# Antibody side-chain swaps against a Rhizobium DUF4440 protein

The target is a DUF4440 domain-containing protein from Rhizobium.

Target sequence: MTVEYELLEAERALYDAMVRKDIGALEGILHSDLIFVHSTALVEDRPAYLASVAANRYRYESIVPRPGGITRAYGDFALMSAEVDMNATLHVQVVLGWVREASRWLLVLRHAARIP

Starting antibody Fv, numbered sequentially along each chain: VH: DVQLQESGPSLVKPSQTLSLTCSVTGDSSSVKVLSWIRKFPGNRLEYMGFVRNSRRKFYNPSLKSRISITRDTSKNQYYLDLNSVTTEDTATYYCANDILDYWGQGTLVTVSA VL: DIVLTQSPATLSVTPGNSVSLSCRASQSITNALHWYQQKSHESPRLLIKYAKTLESGIPSRFSGSGSGTDFTLSINSVETEDFGMYFCQQVYYQLTTFGGGTKLEIK

Computed backbone of the complex, before any changes:
């Protein structure tokens, strides 16, 4: 499986965990240095984001990347960029940053910006 | 408004390469990602892949080594090449945008000796 | 691959009556399902995104429902222009797949 397909699988796992509010899955995906930027410009680190999910602060029905995304790998670091539909009605540009540690891709950056 | 139009041969022989062009006219800047879809006899639809640019592509794994999707930004044209075709590649081929809300008219390609 | 099974394969209806078309996914896809109409000699037309969001310009007699694995397209008071093929599409994974279609025909 190519690095691109590994990252696409990691991305899908992230979005599934966000939709399901699966704290255990998120703990396995989120890097300790996470910077999570919401489309509202709210910024959370890993403990804050996990606490927010546990408190049901965010509700996602679906998170679906549109075709046309990009993946760039730089050794153990990678960037992904895609337009994403959230809950059918919110259209955002998303950048994900990943680091590979112990053969696992861990999320260090998620940045969303609304597409008007 | 944007318009998508497929063009290319309607008949291709087995083992040859099927080559199609999608031309984008009108508001061509609204088409940033171009997808190819085919419809087989019997109404089965198959997503073939997309291109945004030379470094942003996706191909259906079932077609992996046989397919190439490219673009020429200066001509607002996108290309599908499918190598080593068989009669099972007979289908109507469509180009469409990223979320498949704009489709071309489709072009029937028959693969026959 | 996610398999989408549409039923029935053919549905005959008298104009003015209402119908429901089924699409079942082989695994949960949340609400990430679209519906298309394709009339003879035309390209597919997007009707509904994400199970229930009606596309601009689509008549309100079309509606969608469902989530997870079971989805329904409903047409209230079918008009003669509605006859043709209907396809569902999952967009949950990057490799999008389509159902086998339901033919809506005049009774």
């Amino acid at each position: 499986m190519t690095v691109e397909y590994e990252l696409l699988e990691a991305e899908r796992a992230l979005y599934d965990a966000m939709v399901r509010k699966d704290i255990g899955a998120l703990e396995g995906i989120l890097h300790s240095d996470l910077i999570f930027v919401h489309s509202t410009a709210l910024v959370e680190d890993r403990p804050a984001y996990l606490a927010s999910v546990a408190a049901n602060r965010y509700r996602y029905e679906s998170i679906v990347p549109r075709p046309g995304g990009i993946t760039r790998a730089y050794g153990d670091f990678a960037l992904m960029s895609a337009e994403v539909d959230m809950n059918a009605t919110l259209h955002v540009q998303v950048v994900l940053g990943w680091v590979r540690e112990a053969s696992r891709w861990l999320l260090v950056l998620r940045h969303a910006a609304r597409i008007p | 408004d944007v318009q998508l139009q497929e063009s290319g041969p309607s008949l291709v022989k087995p083992s040859q390469t099927l080559s199609l062009t999608c031309s984008v006219t009108g508001d061509s800047s609204s088409v940033k990602v171009l997808s190819w879809i085919r419809k087989f006899p019997g109404n089965r639809l198959e997503y073939m892949g997309f291109v945004r640019n030379s470094r942003r592509k996706f191909y259906n794994p079932s077609l992996k080594s046989r397919i190439s999707i490219t673009r020429d930004t200066s001509k607002n044209q996108y290309y599908l090449d499918l190598n080593s075709v068989t009669t099972e590649d007979t289908a109507t081929y469509y180009c469409a945008n990223d979320i498949l809300d704009y489709w071309g008219q489709g072009t029937l390609v028959t693969v026959s000796a | 691959d996610i398999v989408l099974t549409q039923s029935p394969a053919t549905l005959s209806v008298t104009p003015g009556n209402s119908v429901s078309l089924s699409c079942r996914a082989s695994q949960s896809i949340t609400n990430a399902l679209h519906w298309y109409q394709q009339k003879s000699h035309e390209s597919p037309r997007l009707l509904i995104k994400y199970a229930k969001t009606l596309e601009s310009g689509i008549p309100s007699r079309f509606s969608g429902s469902g989530s997870g694995t079971d989805f329904t397209l409903s047409i209230n008071s079918v008009e003669t222009e509605d006859f043709g093929m209907y396809f569902c599409q999952q967009v949950y994974y990057q490799l999008t797949t389509f159902g086998g279609g339901t033919k809506l025909e005049i009774k």

All structures and binding effects described here are predicted by computation, and none has been measured at the bench.

## Trial 1: VL T30V and Y92F

The VL swaps T30V and Y92F come out far behind the starting design in the prediction. VL Thr30 only grazes the target, but VL Tyr92 lies against target Arg12 and hydrogen-bonds to Asp16 in the same helical region. Phenylalanine keeps the ring and drops the hydroxyl, so losing that bond is a plausible cost. The variant cannot be placed reliably on the target, however, and neither swap can be blamed alone. Both are dropped.

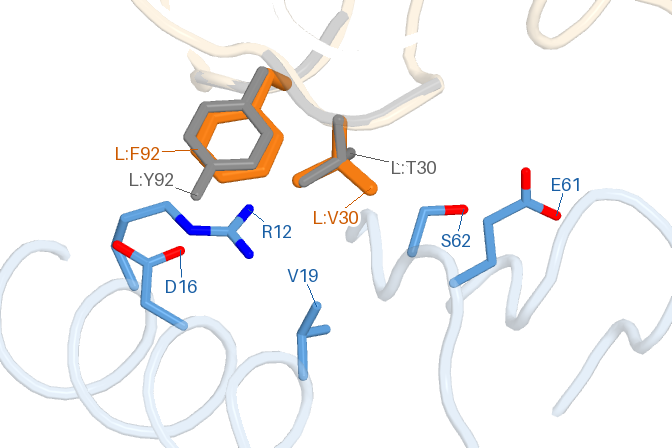
VL Y92F and T30V are laid onto the earlier design's pose near target Arg12, Asp16 and Val19, with old side chains gray, new ones orange and target residues blue. Dashes in these pictures mark polar contacts in a single prediction; the description keeps to bonds found in a majority of the models.

## Trial 2: VL T30Y

On its own, VL T30Y comes out far ahead in the prediction. Where threonine hardly reaches the surface, tyrosine rests on target Val19 and Arg20. The ring probably helps by covering the valine and the aliphatic stem of the arginine. That apparently outweighs losses nearby: VL Val91 leaves target Val64, and the VL Tyr92 backbone gives up its hydrogen bond to target Arg12. This variant becomes the working design.

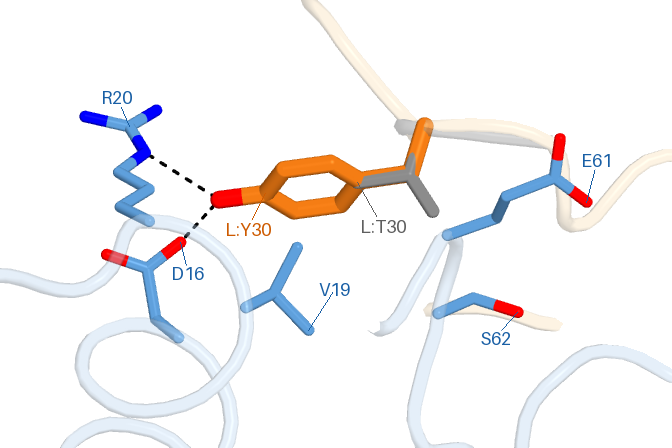
VL T30Y is shown with target Asp16, Val19 and Arg20.

## Trial 3: VH D98H and I99L, VL Y30K

Combining VH D98H and I99L with VL Y30K puts the variant far behind in the prediction. In the working design, VH Asp98 forms a salt bridge with target Arg66, and VH Ile99 leans on the same arginine. Lysine at VL 30 removes the newly gained ring and could bring a positive charge near target Arg20. With no dependable model of the complex, the cause stays open, and none of the swaps is kept.

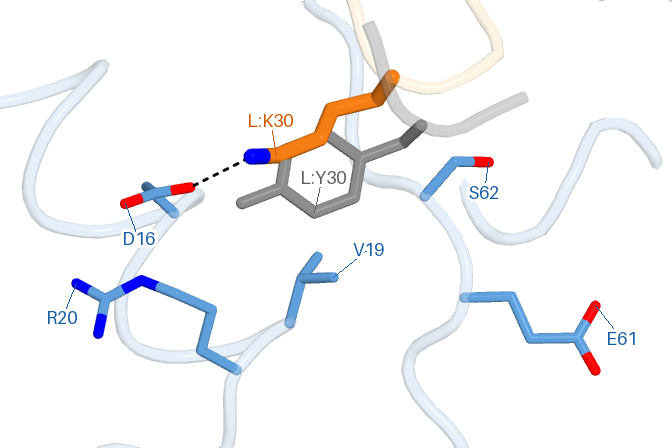
VL Y30K is shown beside target Asp16, Val19 and Arg20.

## Trial 4: VH F50Y

With VH F50Y, the design comes out ahead in the prediction. Either ring lies over the target loop at Pro67 and Gly68, but tyrosine adds a hydrogen bond to the backbone of that glycine. Glycine leaves its main chain accessible, so the hydroxyl likely finds a partner at no cost in packing. The swap joins the working design.

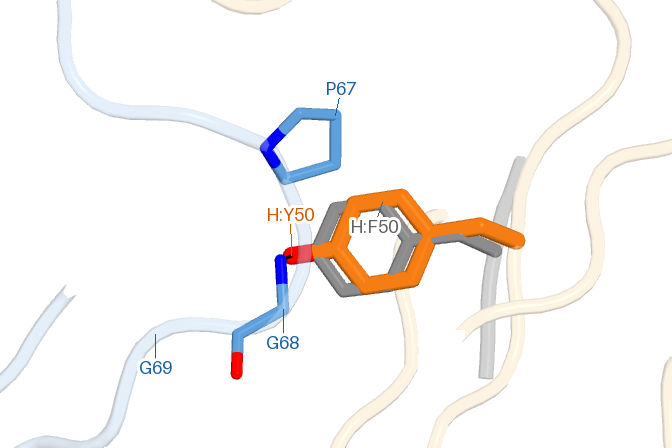
VH F50Y is drawn with target Pro67, Gly68 and Gly69.

## Trial 5: VH D98Q

VH D98Q comes out about level with the working design. By this stage the model no longer shows the salt bridge from VH Asp98, only its closeness to the like-charged target Glu83. Glutamine removes that charge, lies against target Arg66 and Pro67, and hydrogen-bonds to the arginine and to the proline's backbone. These contacts look favorable and do not explain the lack of a gain. Aspartate stays.

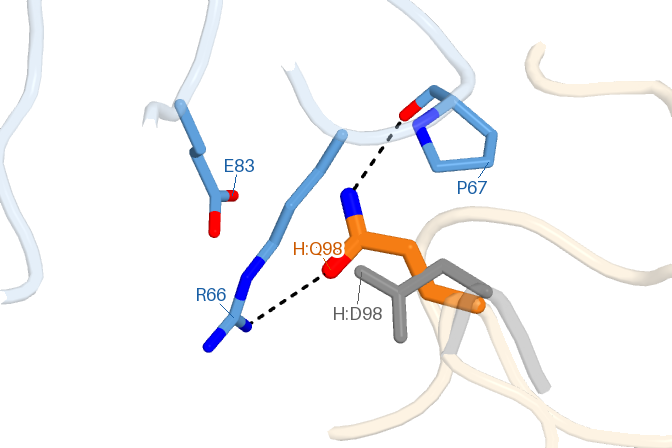
VH D98Q appears with target Arg66, Pro67 and Glu83.

## Trial 6: VL Y50I and K52V

The prediction puts VL Y50I with K52V far behind. VL Tyr50 covers target Val64, Asp85 and Ala88 and hydrogen-bonds to the aspartate, while VL Lys52 forms a salt bridge with target Glu61. Branched hydrocarbon side chains can supply neither polar interaction, which may account for the result, though the variant's placement is too uncertain to check. The working design is unchanged.

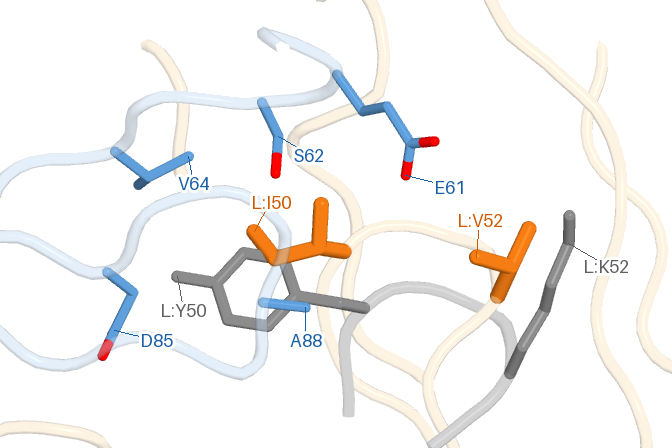
VL Y50I and K52V are shown with target Glu61, Val64, Asp85 and Ala88.

## Trial 7: VL A32T and Q94Y

Together, VL A32T and Q94Y come out ahead in the prediction. Both turn a glancing contact into real packing: VL Thr32 reaches target Val64, and VL Tyr94 spreads over Tyr5, Leu8 and Glu9 on the target helix. Elsewhere, VH Pro61 meets target Tyr5, VH Tyr50 gains a hydrogen bond to the backbone of target Gly69, and VH Val33 settles on target Gly68 as VH Arg52 leaves it. A better-filled interface is the likely reason, although the credit cannot be divided. Both swaps are carried forward.

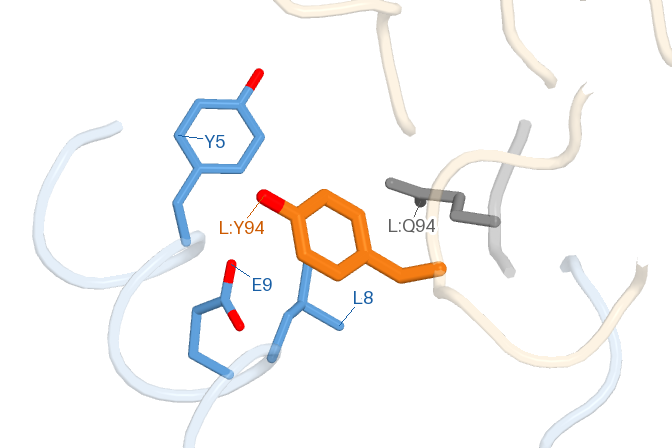
VL Q94Y is drawn beside target Tyr5, Leu8 and Glu9.

## Trial 8: VH D98A, VL T53I and Y94W

A variant carrying VH D98A with VL T53I and Y94W comes out ahead in the prediction. VL Trp94 covers the same target residues as the tyrosine it replaces. VH Ala98 only brushes target Pro67, much as aspartate does by now, and VL Ile53 just reaches target Ala88 and Thr89, where threonine has no persistent contact. The broader ring or the removal of an unpaired charge could help, but the contacts change too little to say. All three swaps enter the working design, which loses the packing of VH Val33 on target Pro67.

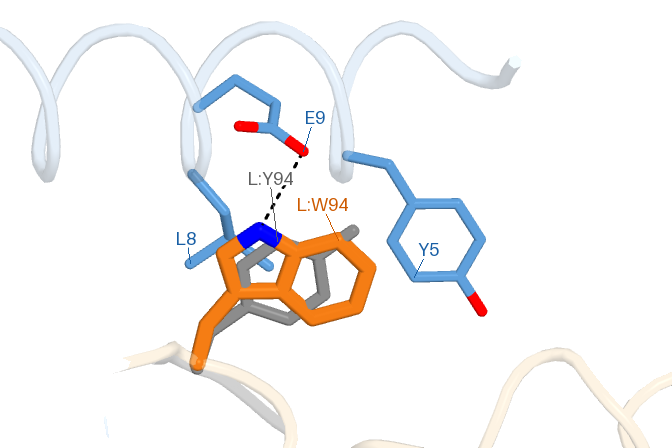
VL Y94W is shown with target Tyr5, Leu8 and Glu9.

## Trial 9: VH Y50M

VH Y50M comes out behind in the prediction. Methionine still touches target Gly68, but it loses the packing on target Pro67 and the hydrogen bonds to the backbone of target Gly68 and Gly69. Taken with trial 4, this suggests that the loop suits a flat ring tipped with a hydroxyl. Tyrosine is retained.

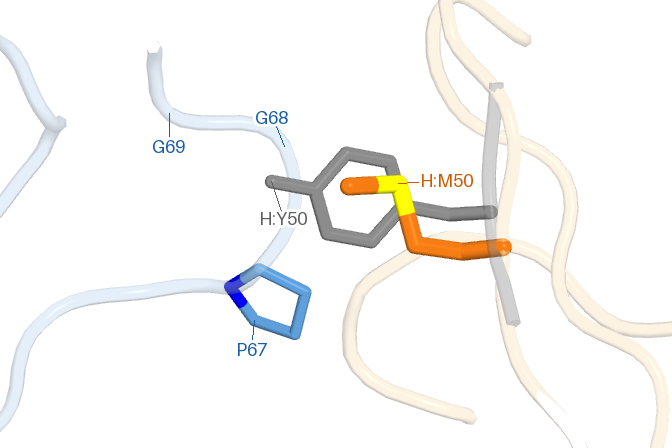
VH Y50M appears beside target Pro67, Gly68 and Gly69.

## Trial 10: VH Y50F, VL N31T and W94V

Making VH Y50F alongside VL N31T and W94V leaves the design far behind in the prediction. VH Phe50 keeps its packing but cannot hydrogen-bond to the target's glycines, reversing the swap of trial 4. VL Thr31 loses the asparagine's contact with target Glu61 and its hydrogen bond to target Ser62. VL Val94 only skims target Leu8, and along the same helix VH Lys64 leaves target Tyr5 and VL Tyr93 leaves target Glu9. The damage is probably shared, and all three swaps are discarded.

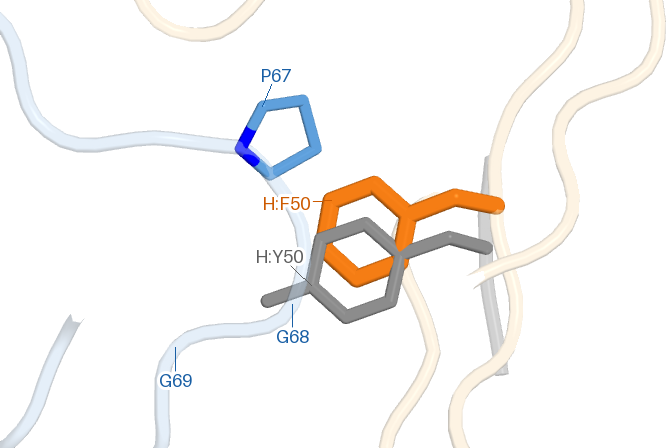
VH Y50F is shown with target Pro67, Gly68 and Gly69.

## Trial 11: VH I99T, VL Y50H and Y92Q

VH I99T with VL Y50H and Y92Q comes out far behind the working design. VH Thr99 still lies against target Arg66, so the visible losses are in VL. There, His50 keeps target Ala88 but loses target Val64 and Asp85. VL Gln92 keeps its backbone hydrogen bond to target Arg12, but lacks the ring's packing and the bond to target Asp16. These shorter polar groups seem poor substitutes for tyrosine, and a new contact between VH Arg52 and target Ile70 does not make up the difference. Nothing is kept.

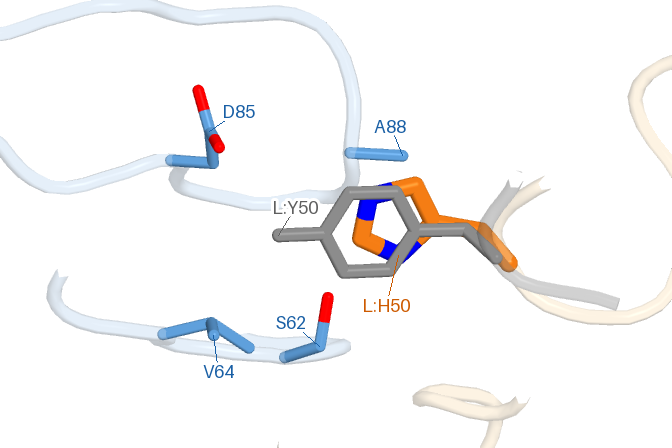
VL Y50H is drawn with target Val64, Asp85 and Ala88.

## Trial 12: VL Y50G

The single swap VL Y50G lands far behind in the prediction. Without a side chain, the position loses its packing on target Val64 and Asp85 and its hydrogen bond to the aspartate, leaving a faint touch on target Ala88. This isolates VL Tyr50 as a major contributor to predicted binding, though it does not separate the ring's role from the hydroxyl's or from glycine's added flexibility. The tyrosine stays.

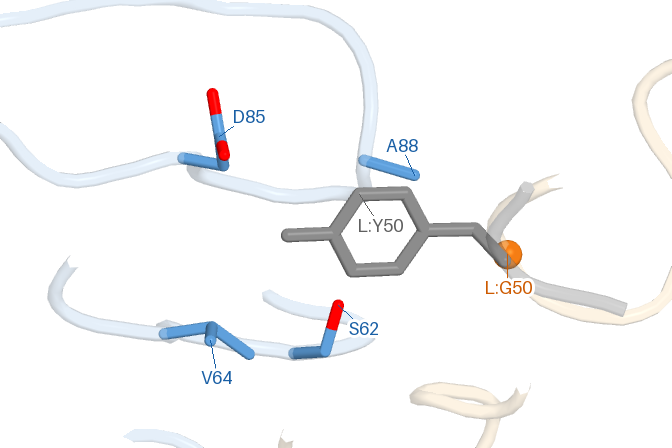
VL Y50G is shown near target Val64, Asp85 and Ala88.

## Trial 13: VL Y50G and V91L

Paired with VL V91L, VL Y50G again comes out far behind. The glycine makes no lasting contact with the target, and VL Leu91, although larger than valine, sits more loosely on target Val64. VH Arg52 picks up target Ile70, but the missing tyrosine is probably enough to explain the outcome. Neither swap is adopted.

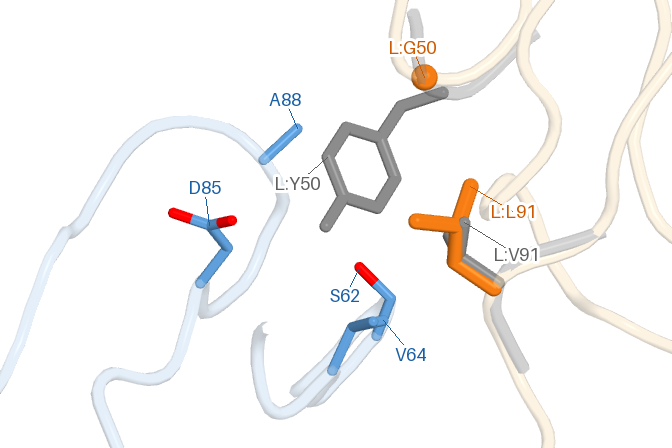
VL Y50G and V91L appear with target Val64, Asp85 and Ala88.

## Trial 14: VH V33H and R55E

In the prediction, VH V33H with R55E comes out behind. VH His33 rests on target Gly68 as valine does. VH Arg55 sits near target Arg72, so reversing its charge might look attractive, yet the glutamate forms no salt bridge and the backbone hydrogen bond at this position disappears. VH Lys64 also leaves target Tyr5, while VH Arg52 gains target Ile70. The lost contacts may matter more than the relief of repulsion, but the histidine could also contribute. The working design stands.

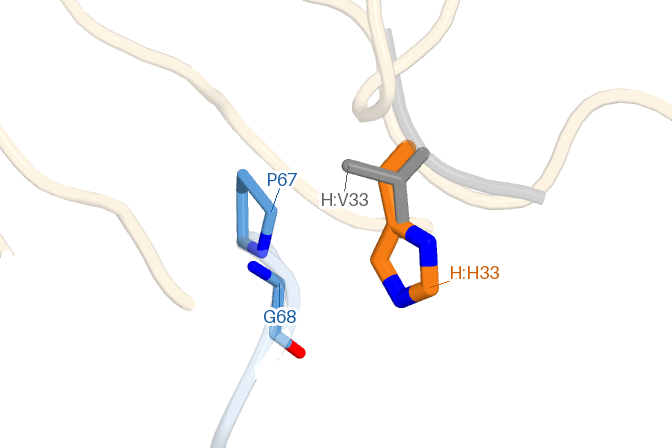
VH V33H is drawn beside target Pro67 and Gly68.

## Trial 15: VH R55Y, VL Y50N

The pairing of VH R55Y and VL Y50N falls far behind in the prediction. VH Tyr55 trades a backbone hydrogen bond to target Arg72 for packing against it. VL Asn50 holds only target Ala88, giving up target Val64 and Asp85. Given trial 12, the loss of VL Tyr50 is the likelier cause. Both swaps are set aside.

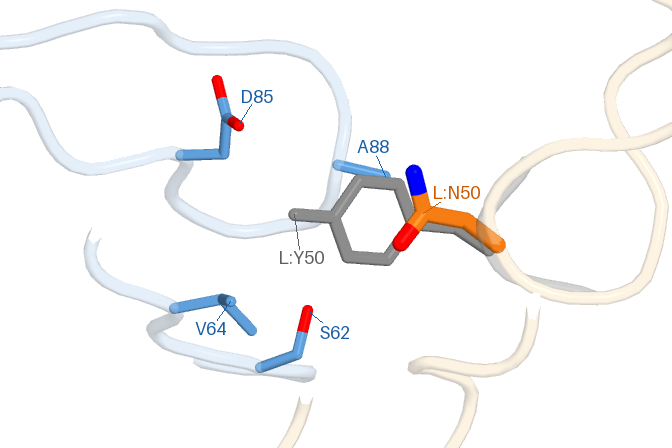
VL Y50N is shown with target Val64, Asp85 and Ala88.

## The final design

The best design overall is the one from trial 8, which comes out far ahead of the start in the prediction and has a confidently modelled interface. Relative to the start, it carries VH F50Y and D98A, and VL T30Y, A32T, T53I and Q94W.

Final sequence: VH: DVQLQESGPSLVKPSQTLSLTCSVTGDSSSVKVLSWIRKFPGNRLEYMGYVRNSRRKFYNPSLKSRISITRDTSKNQYYLDLNSVTTEDTATYYCANAILDYWGQGTLVTVSA VL: DIVLTQSPATLSVTPGNSVSLSCRASQSIYNTLHWYQQKSHESPRLLIKYAKILESGIPSRFSGSGSGTDFTLSINSVETEDFGMYFCQQVYYWLTTFGGGTKLEIK

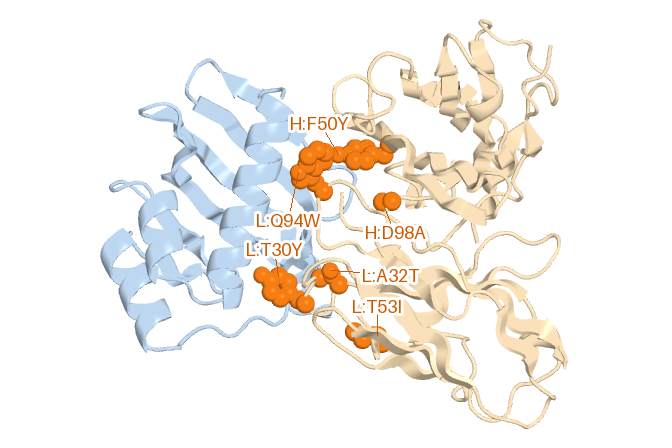
The whole final complex is shown with the target pale blue, the binder pale orange and the side chains that differ from the start as orange spheres.

## What this target wants from a binder

The predictions favor aromatic side chains that cover the target's surface and also reach a polar partner. Single swaps support tyrosine at VL 50, over target Val64, Asp85 and Ala88; at VH 50, against the target loop from Pro67 to Gly69; and at VL 30, which in the final model rests on target Val19 and hydrogen-bonds to target Asp16.

Combined swaps give less direct support for tyrosine at VL 92 and a large ring at VL 94 along the target helix, asparagine at VL 31 by target Ser62, and compact branched residues at VL 32 and 91 on target Val64. VH 98 appears tolerant and does not need its charge.

The predictions argue against shrinking the interface rings or stripping their bonded hydroxyls, with VL Tyr50 the clearest residue to leave alone. They also caution against choosing a swap on charge alone, since neither removing the like charge at VH 98 with glutamine nor reversing it at VH 55, alongside a second swap, brings a predicted gain.